Engineer: The target is a DUF2262 domain-containing protein from Bacteroidota, possibly just one domain of it.

Target: MKKELANPPSNERDRELWMQHGAGYIIFENIRKYAIDRLPAEIDENLREAHLKTIDNTIYGMMMQMDGIFDPLENENYHLALQTTIVLYEDGEVIEELNTLDGDGMCMGFHGWMENDFGNDEIVNH

Starting 68-residue minibinder: NDELKMGLYAARYFLENDGDVIAIRHIVEQMEKVKEREEKDPDVDKEMLKEFSESLEKLTEKLKKLEQ

Structure prediction before any mutation:
Amino acid sequence: MKKELANPPSNERDRELWMQHGAGYIIFENIRKYAIDRLPAEIDENLREAHLKTIDNTIYGMMMQMDGIFDPLENENYHLALQTTIVLYEDGEVIEELNTLDGDGMCMGFHGWMENDFGNDEIVNH
Amino acid sequence: NDELKMGLYAARYFLENDGDVIAIRHIVEQMEKVKEREEKDPDVDKEMLKEFSESLEKLTEKLKKLEQ
């Protein structure tokens, strides 16, 4: 089925939440789906369930990293950071950016995304 | 009320399942921020806010036991 982005909400706060849900959607449709699709088709159901838990634990750890809750990698003088920014483009130009450190929490969104709930505003057109 | 719904999903998960103390603490902290904002919103779904607050309280108690 074709995946076409729905138009962003006009309200600034609704759009901010929509962008974070959109990031969750991208991660689930690309990263999570890729990992699940690599599982052998003829796999024991208990073993499949264990692999799914590992996949989802891995994705949750990525969400924690995006939220900035792990201890920093640093010494007395240097700090190395891995940061994630959600970028909204209109006609090829950046019109809005959201660093996941400043958002409402990727971990907060994760549990609804597991239930196929990506917020009040649609991410993709049907 | 999108933020309330997100917190309810998260709290239900960690109340029904084992979870890492770091993850649970993070969720509690985020839910506390949401509660502070939503309590000030005159248009909030008051029943959902009540359920949210009760879930936050239960999860906070679980966190305290884990941090012993």

Where do they meet?

Analyst: Every structure and outcome here is a computed prediction, with no laboratory measurement behind it. The site centres on the target helix carrying Met108, Gly109, His111 and Gly112, flanked by aspartate-rich loops. The binder's first helix lies along it, while the second reaches target Tyr60, Met64 and Asp67.

Engineer: Round one makes Lys5→Pro and Ile27→Val. Lys5, in the first helix, forms a salt bridge with target Asp117; Ile27, in the second, rests on target Cys107 and Met108. What is your verdict?

Analyst: Unfavourable; predicted binding drops sharply. Pro5 loses the bridge, and Val27 only grazes target Tyr60. Proline may also disturb the helix, but either mutation could be responsible.

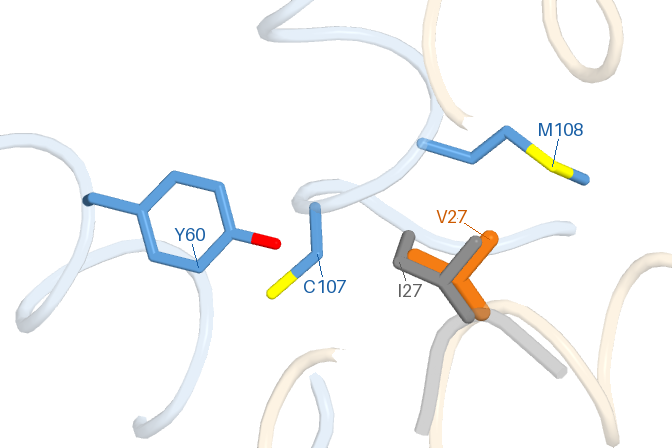
Ile27→Val with target Tyr60, Cys107 and Met108, showing the old side chain in gray, the new in orange and target residues in blue. Each close-up shows one of several predicted models, with close polar atoms joined by dashes; the discussion ignores those that don't recur across predictions.

Engineer: Next are Glu3→Asp and Met6→Phe, in the first helix. Glu3 pairs with target Arg13 and touches Leu17; Met6 contacts target His21, Met108 and Gly109. Does recognition improve?

Analyst: Yes, predicted recognition improves, and both carry forward. Asp3 keeps the salt bridge, while Phe6 meets target His21, Gly109, Gly112, Trp113, Asp117 and Gly119. Glycines have no side chains, so they plausibly let a flat ring settle against the backbone, though Asp3 may contribute too.

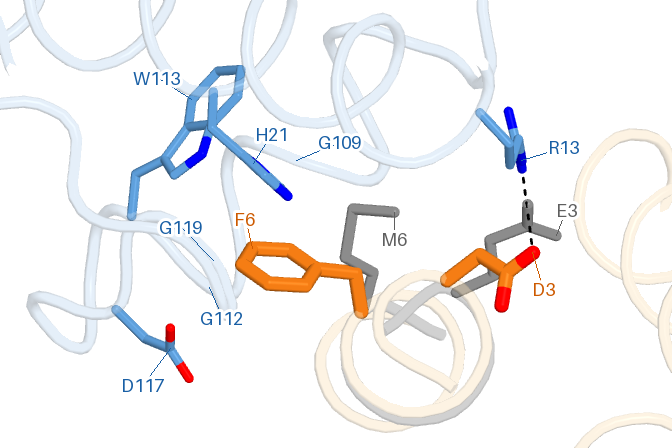
Met6→Phe and Glu3→Asp with target Arg13, His21, Gly109, Gly112 and Trp113.

Engineer: Now Lys5→Arg and Arg37→Tyr. Lys5 bonds to target Asp117 and Asn120. Arg37, in the second helix, pairs with target Asp104 but lies against target Arg13. How does this rank against the best design so far?

Analyst: The variant is predicted to bind more strongly, so both mutations stay. Arg5 keeps the same partners, and Tyr37 rests on target Arg13 without the bridge. Removing repulsion between positive charges may help, although neither mutation is tested alone.

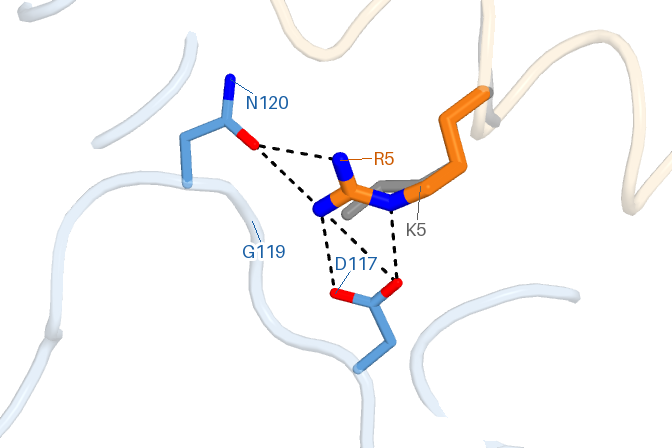
Lys5→Arg with target Asp117, Gly119 and Asn120.

Engineer: Gln30, in the second helix, touches target Asp104 and Met108. If Gln30→Arg were built, would it beat the best design so far?

Analyst: Probably not; they are predicted to be about even, and Gln30 stays. Arg30 keeps target Met108 and hydrogen-bonds to the target backbone at Asp67 and Gly103. The cost of immobilising a long side chain may offset those bonds.

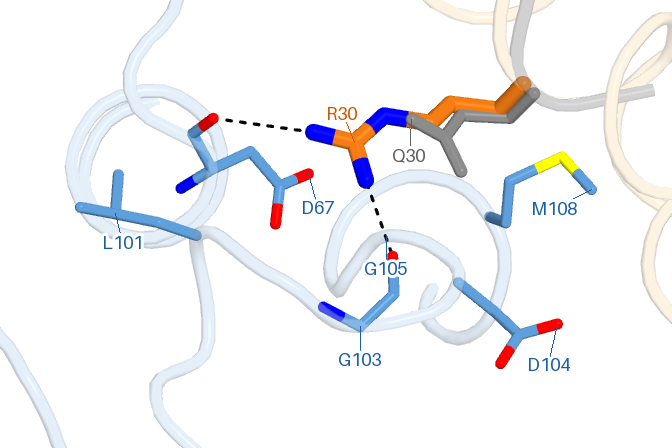
Gln30→Arg with target Asp67, Gly103, Asp104 and Met108.

Engineer: What is your verdict on Ala23→Trp with His26→Lys, on the same helix? Ala23 brushes target Tyr60; His26 hydrogen-bonds to target Asp67 and touches Ile69 and Cys107.

Analyst: Unfavourable; modelled binding goes down. Trp23 lies against target Tyr60 and Met64, but Lys26 loses the hydrogen bond and target Cys107. Those losses may outweigh the added packing, or tryptophan may itself fit poorly.

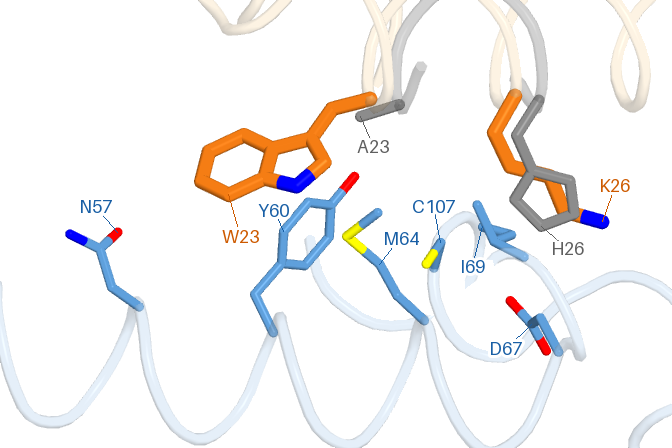
His26→Lys and Ala23→Trp with target Tyr60, Met64, Asp67, Ile69 and Cys107.

Engineer: Take Asp3→Pro and Phe6→Arg. Asp3 pairs with target Arg13, and Phe6 covers the target's glycine-rich patch. Do they improve recognition?

Analyst: No, predicted recognition worsens. Pro3 touches target Leu17 but has no salt bridge. Arg6 keeps target His21 and turns toward Asp104 and the Gly105 backbone. Uncovering the patch and losing the bridge could both matter.

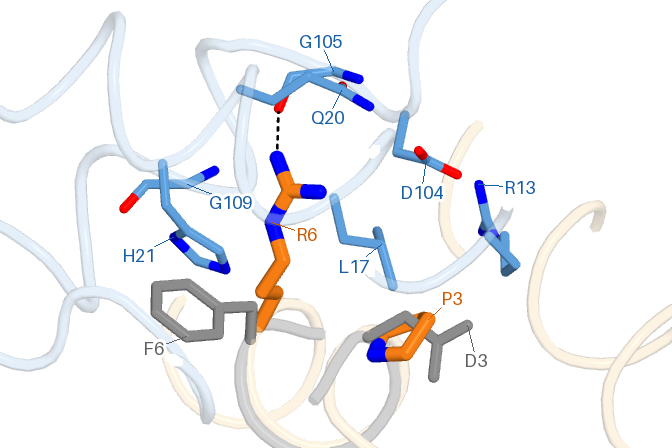
Phe6→Arg and Asp3→Pro with target Arg13, Leu17, His21, Asp104 and Gly105.

Engineer: This round pairs Phe14→Arg with Tyr37→Glu. Phe14, in the first helix, touches target His111, and Tyr37 touches target Arg13. Which design binds more strongly?

Analyst: The best design so far, by a wide predicted margin. Arg14 hydrogen-bonds to target Tyr60 instead, and Glu37 finds no lasting partner, despite a charge opposite to target Arg13. Losing two aromatic contacts is a plausible cause.

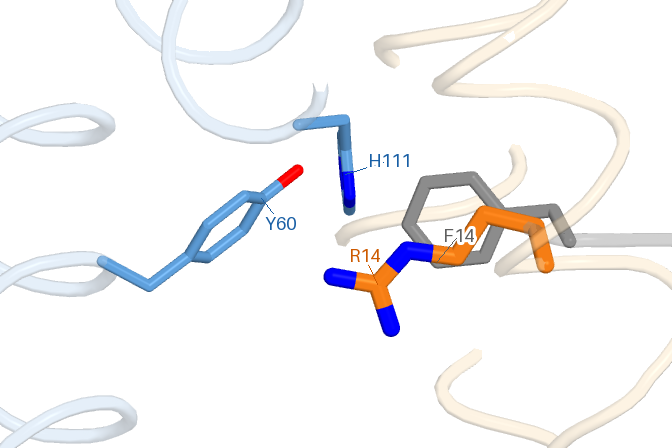
Phe14→Arg with target Tyr60 and His111.

Engineer: Glu38, in the second helix, has no consistent contact with the target. Would a Glu38→Tyr variant beat the best design so far?

Analyst: Probably not; it is expected to fall short. Tyr38 also finds no partner. Binder Ala10, Gln30 and Tyr37 each lose some packing, suggesting an indirect effect that the contacts at position 38 don't explain.

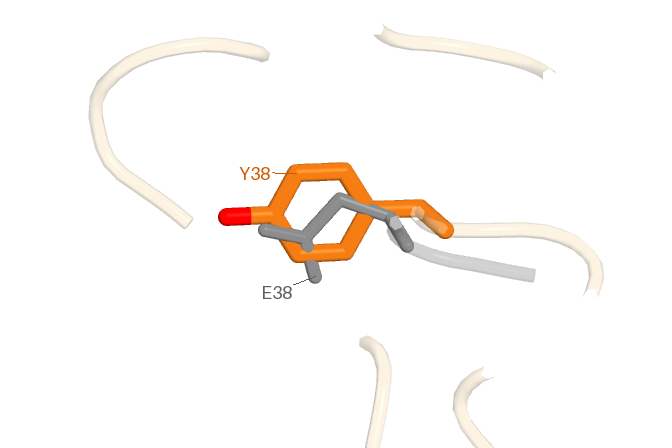
Glu38→Tyr, with no target residue near enough to draw.

Engineer: How do you judge Phe6→Met with Tyr13→Phe? Phe6 spans the glycine-rich patch; Tyr13, further along that helix, leans on target His111.

Analyst: Unfavourably; computed binding falls. Phe13 keeps its contact. Met6 retains target His21, Gly112 and Asp117 but misses Gly109, Trp113, Phe118 and Gly119. Reduced coverage seems the likelier cause, though the missing hydroxyl at position 13 could matter.

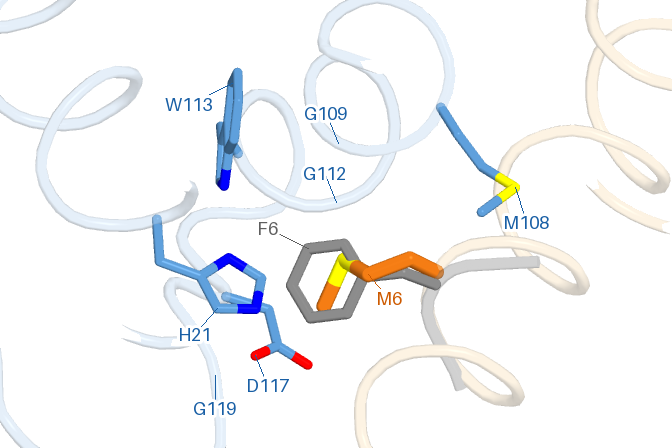
Phe6→Met with target His21, Gly109, Gly112, Trp113 and Asp117.

Engineer: Also in the first helix are Gly7→Val and Ala10→Lys. Gly7 skims target Met108, and Ala10 sits against target Met108 and His111. Is recognition improved?

Analyst: No, it is predicted to be far worse. The binder has no reliable placement, so new contacts can't be assigned. Larger side chains probably crowd a spot where the helices approach closely.

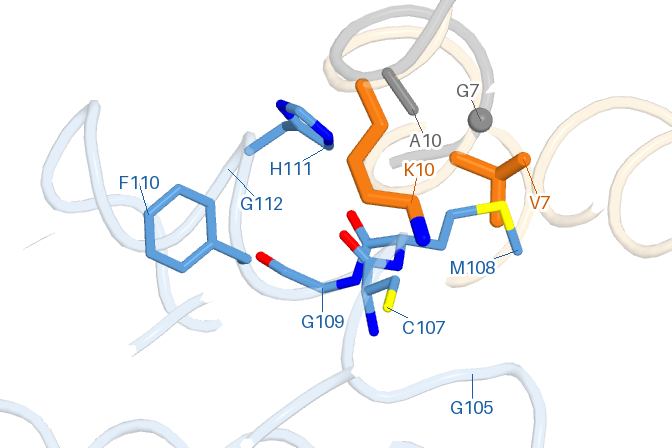
Ala10→Lys and Gly7→Val, laid onto the earlier design's pose, with target Met108, Gly109 and His111.

Engineer: Phe6→Tyr alone adds a hydroxyl to the ring on the glycine-rich patch. How does it rank?

Analyst: The best design so far is predicted to bind far more strongly. Tyr6 gains hydrogen bonds to target Asp117 and Gly119 but loses Trp113 and Phe118, while binder Asp2 loses target Asn120. Accommodating the hydroxyl may displace the ring and its neighbours, costing more than the new bonds return.

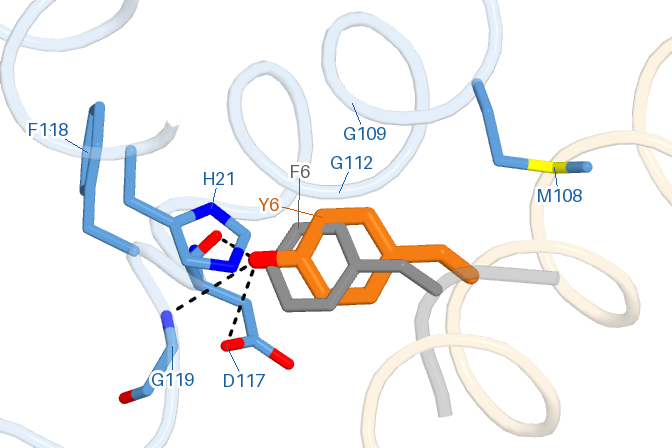
Phe6→Tyr with target His21, Gly112, Asp117, Phe118 and Gly119.

Engineer: Suppose Ala10→Tyr and Gln30→Val were built together. Ala10 contacts target Met108 and His111; Gln30 contacts target Asp104 and Met108. Would that beat the best design so far?

Analyst: Probably not; it is predicted to fall far short. Tyr10 keeps those neighbours, adds target Cys107 and hydrogen-bonds to target Tyr60, while Val30 scarcely reaches target Met108. Binder Asp2 and Asp3 lose contacts, so the bulky ring may lever the first helix out of place.

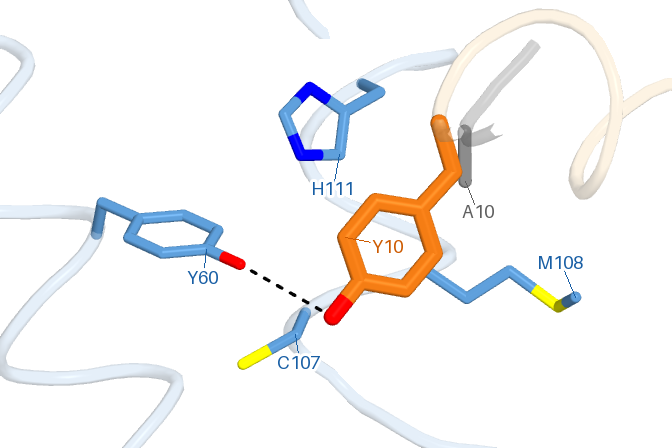
Ala10→Tyr with target Tyr60, Cys107, Met108 and His111.

Engineer: Next come Tyr9→Phe and Ile27→Leu. Tyr9, in the first helix, lies across target His111, Gly112 and Glu115 and hydrogen-bonds to Asp117. Ile27 touches target Cys107 and Met108. Your verdict?

Analyst: Unfavourable; predicted binding falls steeply. Phe9 retains only target His111 and Gly112, and Leu27 only target Met108. The tyrosine hydroxyl and isoleucine's branching may both matter, however conservative these mutations look.

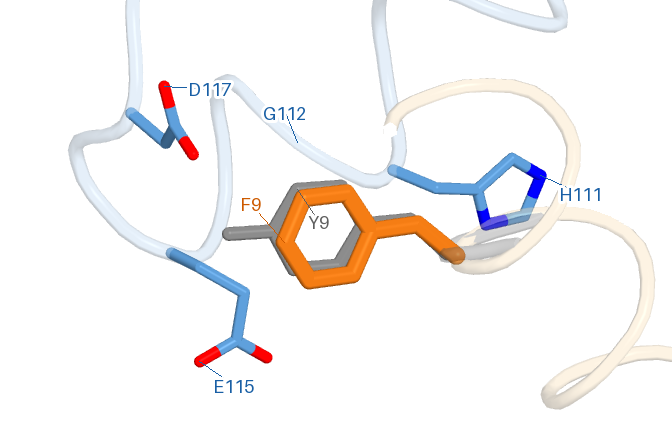
Tyr9→Phe with target His111, Gly112, Glu115 and Asp117.

Engineer: Do Arg5→Gln and Tyr9→Trp improve recognition? Both existing residues bond to target Asp117, and Arg5 also to target Asn120.

Analyst: No, modelled recognition worsens greatly. Gln5 makes no stable contact, and Trp9 keeps the packing without the hydrogen bond. Binder Asp3 also loses its bridge to target Arg13. Target Asp117 probably needs its polar partners.

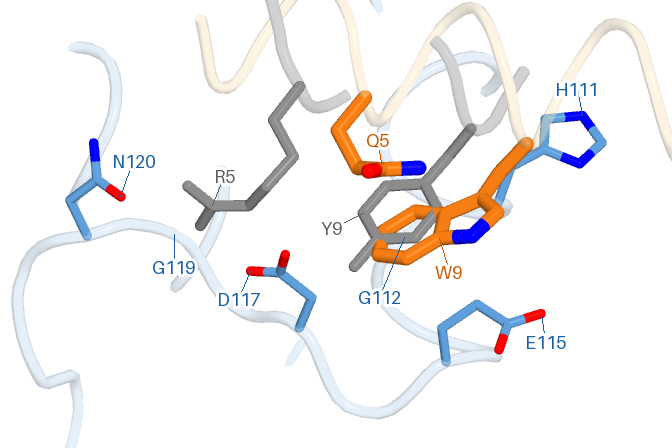
Tyr9→Trp and Arg5→Gln with target His111, Glu115, Asp117 and Asn120.

Engineer: Ile22, in the second helix, rests on target Met64 and Ile69. Which binds more strongly, Ile22→Lys or the best design so far?

Analyst: The variant appears stronger in the prediction and carries forward. Lys22 trades that packing for a salt bridge with target Asp71, and binder Ala23 settles against target Tyr60. The gain belongs to this single mutation, probably because its positive charge suits the acidic loop.

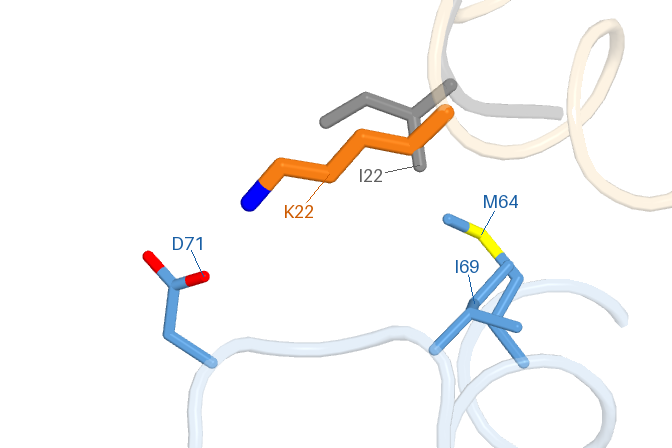
Ile22→Lys with target Met64, Ile69 and Asp71.

Engineer: Ala10 still sits against target Met108 and His111. Would Ala10→Leu alone beat the best design so far?

Analyst: Probably not; expected binding is far weaker, and no dependable bound arrangement emerges. Together with the lysine and tyrosine variants, this suggests there is room for only a small side chain.

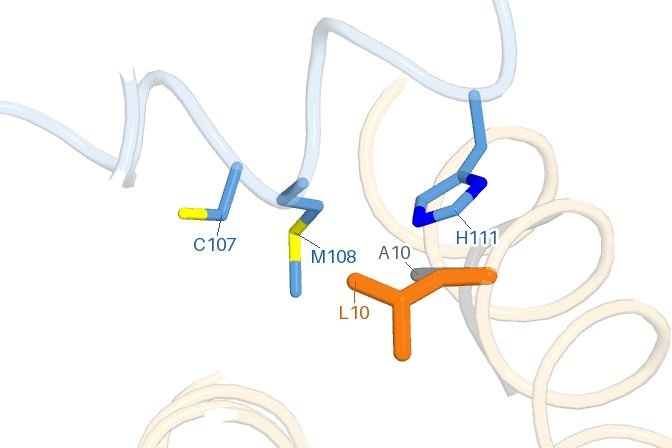
Ala10→Leu with target Cys107, Met108 and His111.

Engineer: What is your verdict on Phe6→Tyr with Lys22→Leu? Phe6 covers the glycine-rich patch, and Lys22 pairs with target Asp71.

Analyst: Unfavourable; computed binding drops sharply. Tyr6 again bonds to target Asp117 and Gly119 while binder Asp2 loses target Asn120. Leu22 gives up the salt bridge and merely grazes target Met64, Ile69 and Phe70. The tyrosine causes a large predicted loss alone, so leucine's share is uncertain.

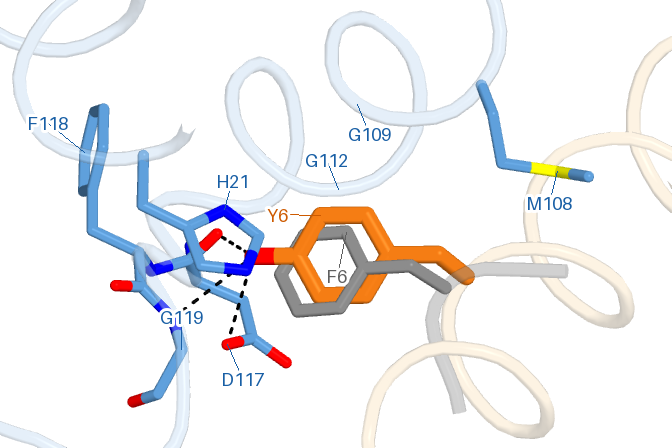
Phe6→Tyr with target His21, Met108, Asp117 and Gly119.

Engineer: Which design comes out best overall?

Analyst: The one carrying Glu3→Asp, Lys5→Arg, Met6→Phe, Ile22→Lys and Arg37→Tyr. It is predicted to bind far better than the start, with a confidently modelled interface.

Final design: NDDLRFGLYAARYFLENDGDVKAIRHIVEQMEKVKEYEEKDPDVDKEMLKEFSESLEKLTEKLKKLEQ

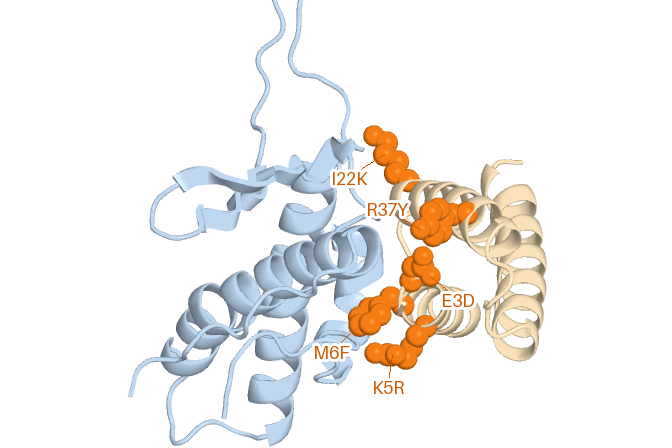
The whole final complex, with the target in pale blue, the binder in pale orange and side chains that differ from the start as orange spheres.

Engineer: What does this target want from a binder?

Analyst: The predictions favour a close-fitting first helix, with Phe6 on the target's glycine-rich patch, a small Ala10 against target Met108 and His111, and aromatic residues at 9, 13 and 14 around that histidine.

Around this core, they favour complementary polar partners: Asp3 for target Arg13, Arg5 and Tyr9 for target Asp117, Lys22 for target Asp71, and His26 for target Asp67. Binder Ile27 and Tyr37 add packing. The evidence is clearest at positions 6, 10 and 22, since support for the others comes from paired mutations.

They disfavour bulk at position 10, a hydroxyl on the ring at 6, and removing the partners of target Asp117. Extra hydrogen bonds bring no predicted gain here when they come at the expense of the existing fit.